Recognition of a Charged Helical Surface by an Antibody Fv

A surface that mixes nonpolar side chains with charges of both signs poses a chemical problem: a binder must displace water from the former while leaving the latter solvated or paired. The largely helical site on this plasmid stabilization protein from Saganbacteria is such a surface. All structures and outcomes here are computational predictions, untested by experiment.

Target sequence: MIYFFKPSFKRLFKKLQALKRDQVLEAIEALKIVLESKKSIEGLGLKLLSNNIWEIRSSLKDRIIFTFDDEIITFVLVGNHDEVKRYLKNL

Starting Fv: VH: DVQLVESGGGLVQPGGSRKLSCSASGFTFSKANMHWVRQAPEKGLEWVAYISMMVDVQYYADTVKGRFTISRDDPKNTLFLQMTSLRSEDTAMYYCVRSDTIGRPTDFDFWGQGTTLTVSS VL: DIVMTQATSSVPVTPGESVSISCRSSKSLLDDDGINLLYWFLQRPGQSPQLLIYRASNRYSGVPDRFSGSGSGTAFTLTISRLEAEDVGVYYCMQNFEDPRTFGAGTKLELK

Folding the sequences together gives this model.
Amino acid sequence: MIYFFKPSFKRLFKKLQALKRDQVLEAIEALKIVLESKKSIEGLGLKLLSNNIWEIRSSLKDRIIFTFDDEIITFVLVGNHDEVKRYLKNL
Amino acid sequence: DVQLVESGGGLVQPGGSRKLSCSASGFTFSKANMHWVRQAPEKGLEWVAYISMMVDVQYYADTVKGRFTISRDDPKNTLFLQMTSLRSEDTAMYYCVRSDTIGRPTDFDFWGQGTTLTVSS
Amino acid sequence: DIVMTQATSSVPVTPGESVSISCRSSKSLLDDDGINLLYWFLQRPGQSPQLLIYRASNRYSGVPDRFSGSGSGTAFTLTISRLEAEDVGVYYCMQNFEDPRTFGAGTKLELK
């Protein structure tokens, strides 16, 4: 697995408060465990949105959007439900 | 045992440049957020810079923004602070500081011994 | 920036007594999950700072139980019961609520 972070993700991550940044990092580590060991992790909320666009949850309100193609994971967005919905519409 | 060892300080003239290093051991460096914190002689503590694990996002105090660059080399377990356009107010003891993010989110939980930077003509 | 105020700069102390150190923030440090993002550090003479209390009231690993933290929102207290000679040094509070992280000016405990 190769993991990338788009500039869009970095900008949104940078706007988060410190505790929320830590929650995002923890969720990404949990995702790596799921993808590399194929163990399920509860509360991660892994969900296919369309084609190669996936979602996990970093908290009750916050989501992380990534693409998954040919063992390449690219993190694209982070934000709450409404922010993510708006971002995806503008793709 | 956790260790953070800073180096690269010393005497520098105003307008000069210096690169500080911090060697880490006893923990998984790539899974920690890292900070630089400084303390001027007989003064309090000032947070200087942050670099996230994994995502490679940095923050800087306004007093150093545009002059200082924090970076990390995870394969070598090393944190850096590249300083340029140094001023006398940058004179301080510089600490390398760990924030453990995974499993036990305790921030600022380990500090190195520090390295002294003196900016004087 | 959040201003952290430690109103007392120095407190002369005697081993065996109890002492309290106050810290106030210009903004509530209580996050959406009810966690107070306030941290206490001790810097002993000639040493680097060490973490004592995280999230207002939790003792860091290896910190003796004579150290306790309390408070919420904008007002916090570190209490040292039955003070020992090794407890002298400068005590700093720090907010971890937002960037830039900011520290109080410190409160020095020194033997009478």

Binder residues are marked HC (heavy chain) or LC (light chain) and numbered sequentially along each chain; unmarked residues are the target's. Initially, CDR-H2 covers a nonpolar patch comprising Phe5, Phe9, Phe13, Leu25 and Ile28, while HC Lys31 pairs with Glu29 and LC Asp99 with Arg21. Each design derives from, and is compared with, the best so far, called the reference.

1. HC Val55Asp, HC Tyr59Val and HC Ile102Arg give a far poorer predicted binder than the starting Fv. HC residue 55 abandons Phe5, Phe9 and Phe13 for a salt bridge with Lys10. HC Val59 lacks the tyrosine's hydrogen bonds to Arg21 and the Lys14 backbone, and HC Arg102 loses the packing against Glu26 and Glu29. One ion pair probably cannot repay these combined losses.

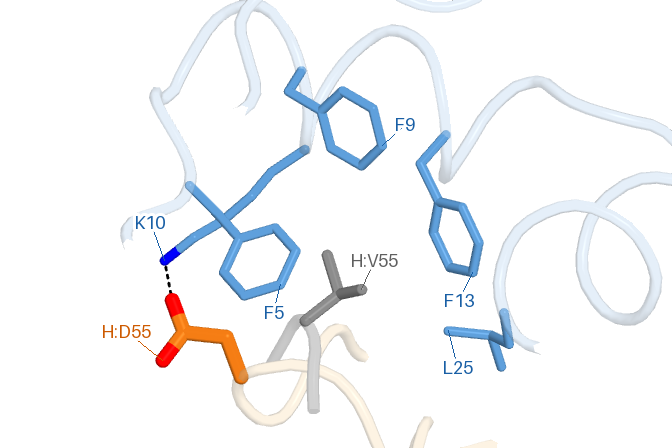
HC Val55Asp beside Phe5, Phe9, Lys10 and Phe13, with the old side chain gray, the new one orange and target residues blue. In every panel, a dashed line is a polar contact in that particular model; the description keeps to bonds found in a majority of the models.

2. With HC Ile102Arg and LC Asp31Pro, predicted binding is about unchanged, and the reference stands. Neither new residue makes a lasting contact, although the arginine replaces a side chain lying against two glutamates. This tolerance suggests that the CDR-H2 mutations caused most of the loss in design 1.

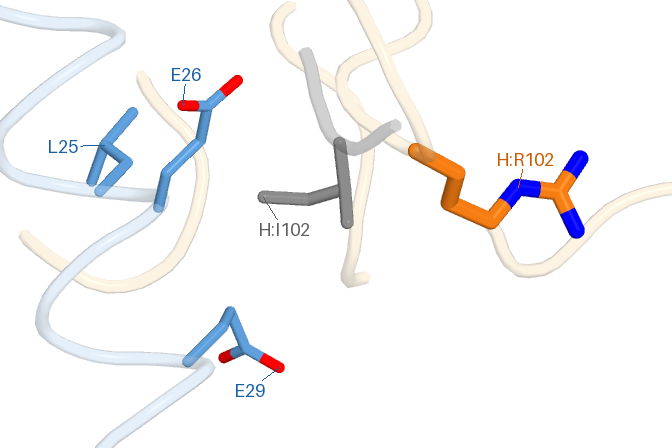
HC Ile102Arg with Leu25, Glu26 and Glu29.

3. HC Val55Ile with LC Asp31Ser is a better predicted binder and becomes the reference. Isoleucine retains Phe5 and Phe13, releases Phe9 and reaches Lys10 and Leu25. LC residue 31 only grazes Leu19 before and after. Either the added nonpolar bulk or the removed charge could account for the gain.

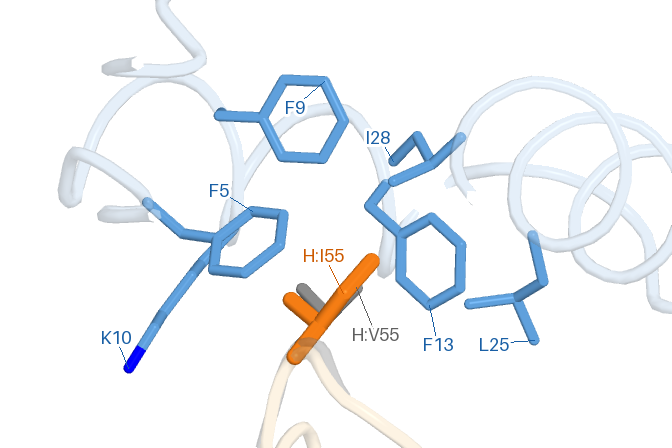
HC Val55Ile among Phe5, Phe9, Lys10, Phe13 and Leu25.

4. HC Lys31Asn and HC Met53Tyr yield a poorer predicted binder. Tyrosine preserves the methionine's packing on Leu25 and Glu29 and adds a hydrogen bond to Glu29, but asparagine forfeits the salt bridge to that carboxylate. CDR-H3 also loses packing against Asp22 and Glu29. A neutral donor may be an inadequate substitute for a countercharge here.

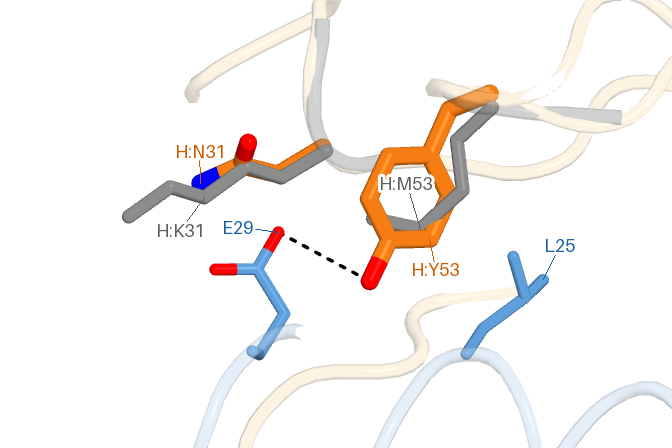
HC Met53Tyr and HC Lys31Asn with Leu25 and Glu29.

5. Combining HC Thr101Val with LC Asp33Gln gives a better predicted binder, and both are carried forward. Valine rests against Asp22 as threonine does, with no hydroxyl to desolvate, and glutamine maintains the hydrogen bond to Gln23. Neighbouring LC Asp32 gains a salt bridge with Lys20, perhaps because the loop settles differently with less negative charge. Neither mutation is tested alone.

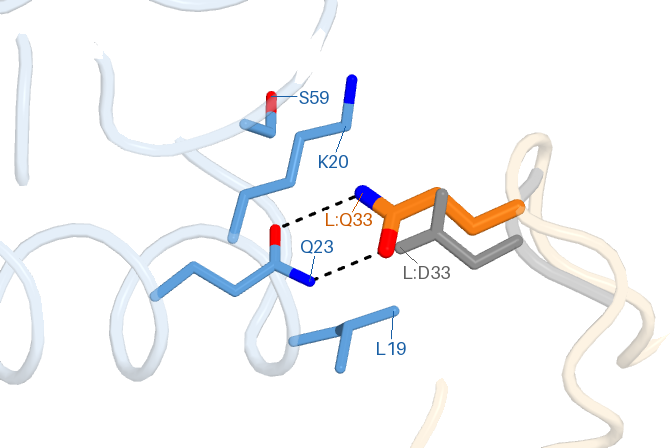
LC Asp33Gln with Leu19, Lys20, Gln23 and Ser59.

6. HC Lys31Asp, LC Ile35Arg and LC Asn96Leu make a much poorer predicted binder. A carboxylate now faces Glu29 in place of a positive partner, and marginal LC contacts with Leu19 and Ala18 vanish. The Lys20 salt bridge and some packing on Lys10 and Glu26 also go. Charge repulsion is a likely contributor, consistent with design 4.

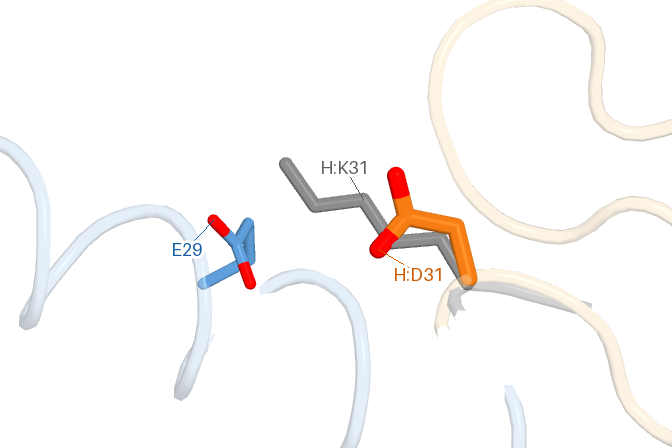
HC Lys31Asp beside Glu29.

7. HC Ile102Leu with LC Phe97Tyr is a comparable predicted binder, so the reference is retained. Leucine lies against Glu26 and Glu29 like its isomer. Tyrosine keeps the ring contact with Gln17 and adds a hydrogen bond, which may do little more than replace one to water.

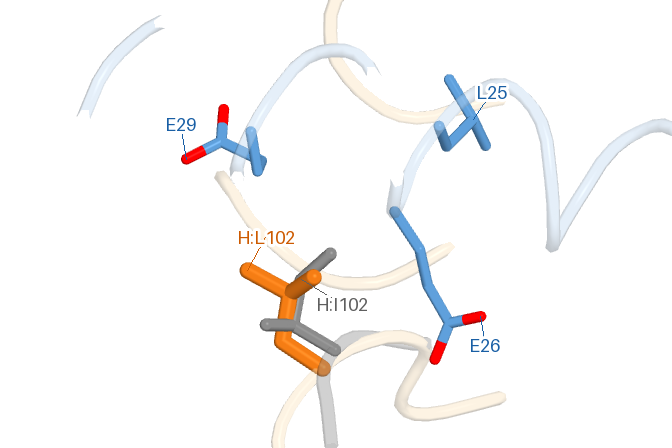
HC Ile102Leu with Leu25, Glu26 and Glu29.

8. The design carrying HC Met54Gly, HC Val57Asp and LC Gln33Asp is a far poorer predicted binder. Glycine surrenders the contacts with Phe5, Leu25, Ile28 and Glu29, while HC Asp57 exchanges packing on Lys10, Phe13 and Lys14 for an ion pair with Lys14. LC Asp33 still bonds to Gln23, but the Lys20 bridge disappears. Lost nonpolar burial probably outweighs the polar gains, which include a hydrogen bond from HC Tyr50 to Arg21.

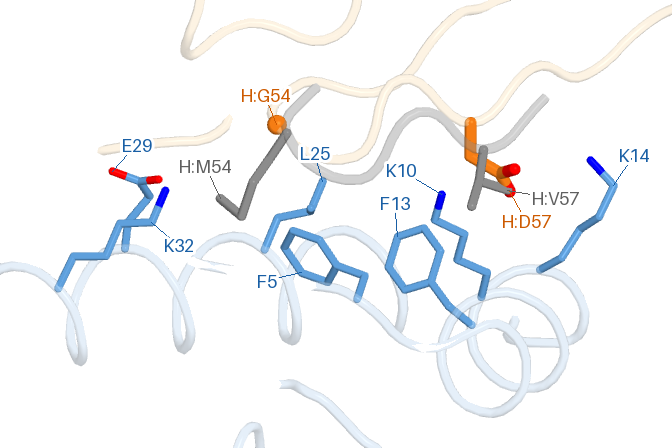
HC Met54Gly and HC Val57Asp with Phe5, Lys10, Phe13, Lys14, Leu25 and Glu29.

9. HC Gly103Lys and HC Asp107Asn leave predicted binding essentially level and are not adopted. Asparagine converts a like-charge encounter with Asp22 into a hydrogen bond, whereas lysine loses the glycine's backbone hydrogen bond to Glu26. The effects may cancel, or both may be small.

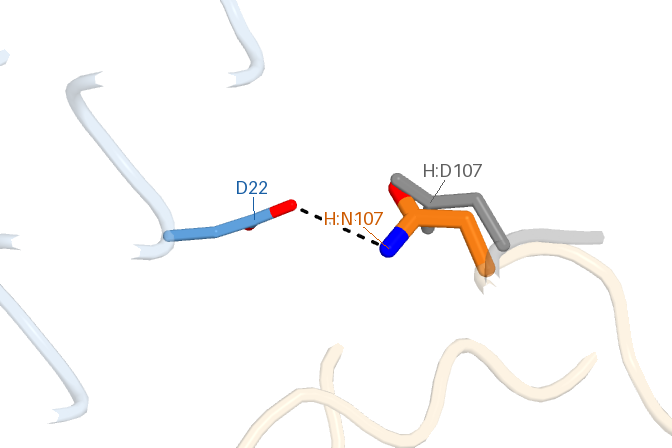
HC Asp107Asn beside Asp22.

10. HC Tyr50Glu, HC Val57Phe and LC Gln33Thr produce a much poorer predicted binder. Glutamate replaces packing on Arg21 with a salt bridge, but phenylalanine keeps only Lys14 of the valine's partners, and threonine drops the Gln23 hydrogen bond. HC Ile55 also leaves Lys10, and HC Gln58 loses its backbone hydrogen bond to Lys14, suggesting that the ring displaces the loop.

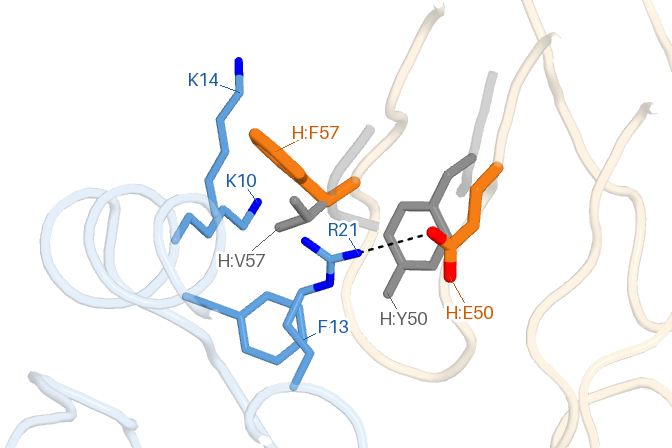
HC Val57Phe and HC Tyr50Glu with Lys10, Phe13, Lys14 and Arg21.

11. HC Ser52Ile plus LC Arg101Phe is a similar predicted binder, leaving the reference in place. Isoleucine extends a glancing contact with Phe13 into packing on Phe13 and Leu25. Phenylalanine meets Ala18 and removes a positive charge near Arg21. However, HC Met53 releases Leu25 and HC Met54 releases Phe5 and Glu29, so packing appears merely redistributed.

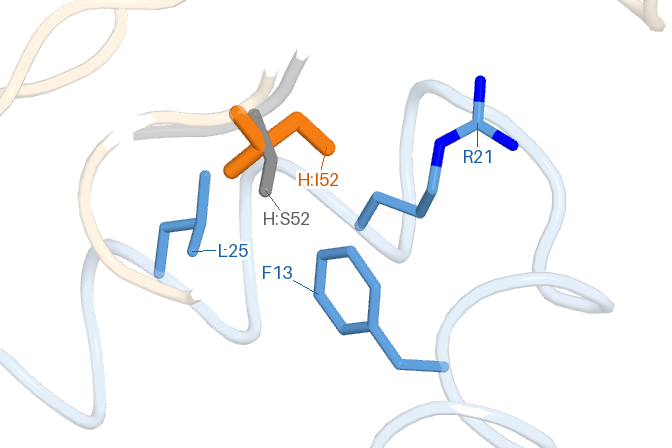
HC Ser52Ile with Phe13, Arg21 and Leu25.

12. With HC Ile55Met, HC Val101Ala and LC Gln33Tyr, the Fv is a far poorer predicted binder. Methionine covers Phe5, Phe9 and Phe13 and makes a backbone hydrogen bond to Lys10, but leaves Leu25. Alanine only brushes Asp22. Tyrosine keeps the Gln23 bond, adds one to Ser59 and contacts Leu19, which LC Leu37 loses. These mixed changes do not readily explain so large a decline.

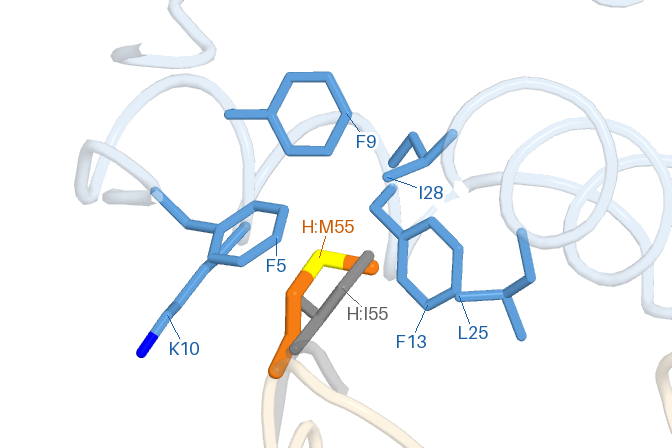
HC Ile55Met among Phe5, Phe9, Lys10, Phe13 and Leu25.

13. HC Met54Trp and LC Gln33Trp give a much poorer predicted binder. HC Trp54 keeps all the methionine's partners and adds Lys32, but LC Trp33 lacks the Gln23 hydrogen bond. The Lys20 bridge and packing on Gln17 and Glu26 are lost too. Such scattered losses suggest that one or both indoles disturb the overall fit.

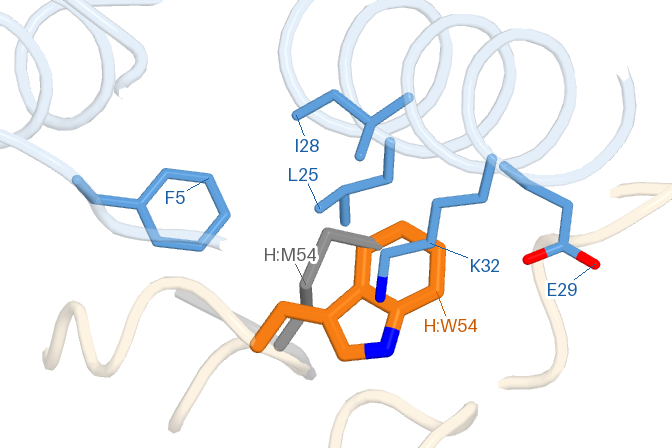
HC Met54Trp with Phe5, Leu25, Ile28, Glu29 and Lys32.

14. HC Ile55Val, HC Tyr59Thr and LC Phe97Tyr make a better predicted binder, which becomes the reference. Valine regains Phe9 while releasing Lys10 and Leu25, threonine preserves packing on Lys14, and LC Tyr97 adds its hydrogen bond to Gln17. Since LC Tyr97 brings no evident gain in design 7 and valine restores a starting residue, threonine is a plausible but unproven contributor. Tolerance of a small residue at HC 59 also points to HC Asp55 as the main liability in design 1.

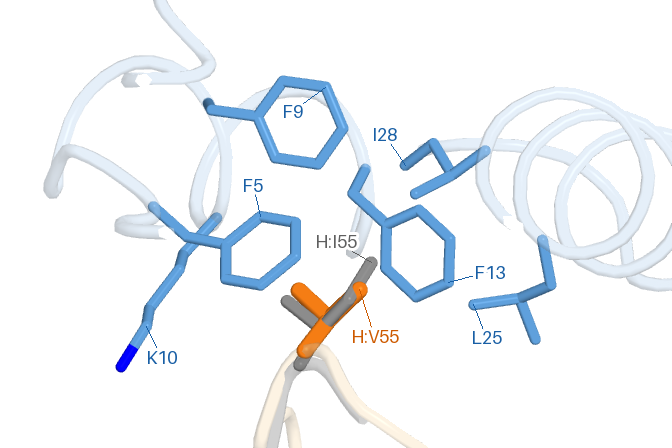
HC Ile55Val among Phe5, Phe9, Lys10, Phe13 and Leu25.

15. HC Val57Ser with LC Arg101Leu is a far poorer predicted binder. The complex cannot be placed reliably, so its new contacts are unknown. In the reference, HC Val57 lies against Lys10, Phe13 and Lys14, and LC Arg101 sits near Arg21. Because design 11 tolerates replacing LC Arg101, loss of the valine's nonpolar surface is the likelier cause.

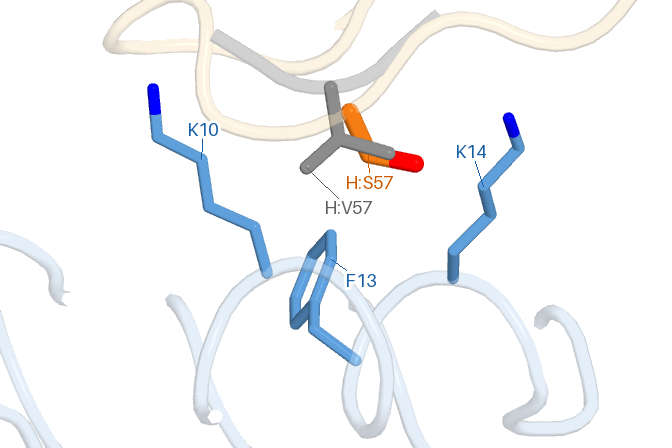
HC Val57Ser, superimposed on the reference pose, with Lys10, Phe13 and Lys14.

16. HC Val57Ile, HC Ile102Val and LC Tyr97Leu yield a roughly equivalent predicted binder and are not retained. HC Ile57 conserves the valine's contacts, while HC Val102 keeps Glu29 but not Glu26. LC Leu97 still touches Gln17 and forms a main-chain hydrogen bond with Ala18, as LC Glu98 takes over bonding to Gln17. The interface apparently absorbs these modest changes.

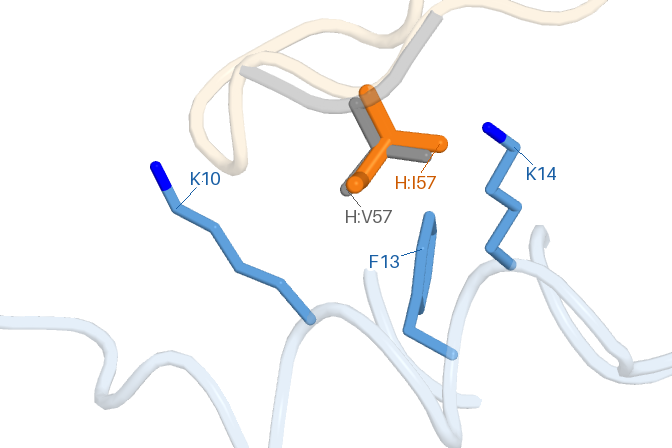
HC Val57Ile with Lys10, Phe13 and Lys14.

Design 14 is the best overall, a far better predicted binder than the starting Fv, with a confidently modelled interface. It carries HC Tyr59Thr, HC Thr101Val, LC Asp31Ser, LC Asp33Gln and LC Phe97Tyr.

Final Fv: VH: DVQLVESGGGLVQPGGSRKLSCSASGFTFSKANMHWVRQAPEKGLEWVAYISMMVDVQTYADTVKGRFTISRDDPKNTLFLQMTSLRSEDTAMYYCVRSDVIGRPTDFDFWGQGTTLTVSS VL: DIVMTQATSSVPVTPGESVSISCRSSKSLLSDQGINLLYWFLQRPGQSPQLLIYRASNRYSGVPDRFSGSGSGTAFTLTISRLEAEDVGVYYCMQNYEDPRTFGAGTKLELK

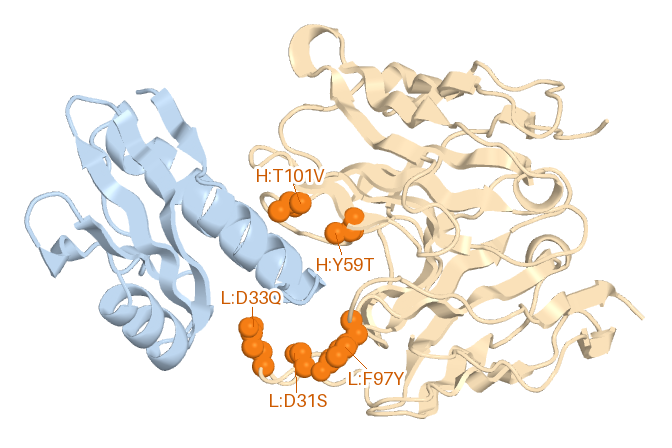
The final complex, with the target pale blue, the binder pale orange and side chains that differ from the start as orange spheres.

The predictions favor a closely fitted nonpolar CDR-H2 surrounded by polar partners, although individual preferences are inferred from grouped mutations. At the centre, they favor flexible methionine at HC 54 and β-branched valine or isoleucine at HC 55 and HC 57. Around it, they favor a cation at HC 31 for Glu29, valine at HC 101 against Asp22 and Leu25, and glutamine at LC 33 for Gln23, with LC Asp32 and LC Asp99 pairing with Lys20 and Arg21. Threonine suits HC 59, while HC 102 and LC 97 accept several side chains. The predictions disfavor an acid facing Glu29, large aromatics at HC 54, HC 57 or LC 33, and glycine or polar residues in place of the central packing side chains, even where the exchange creates a salt bridge.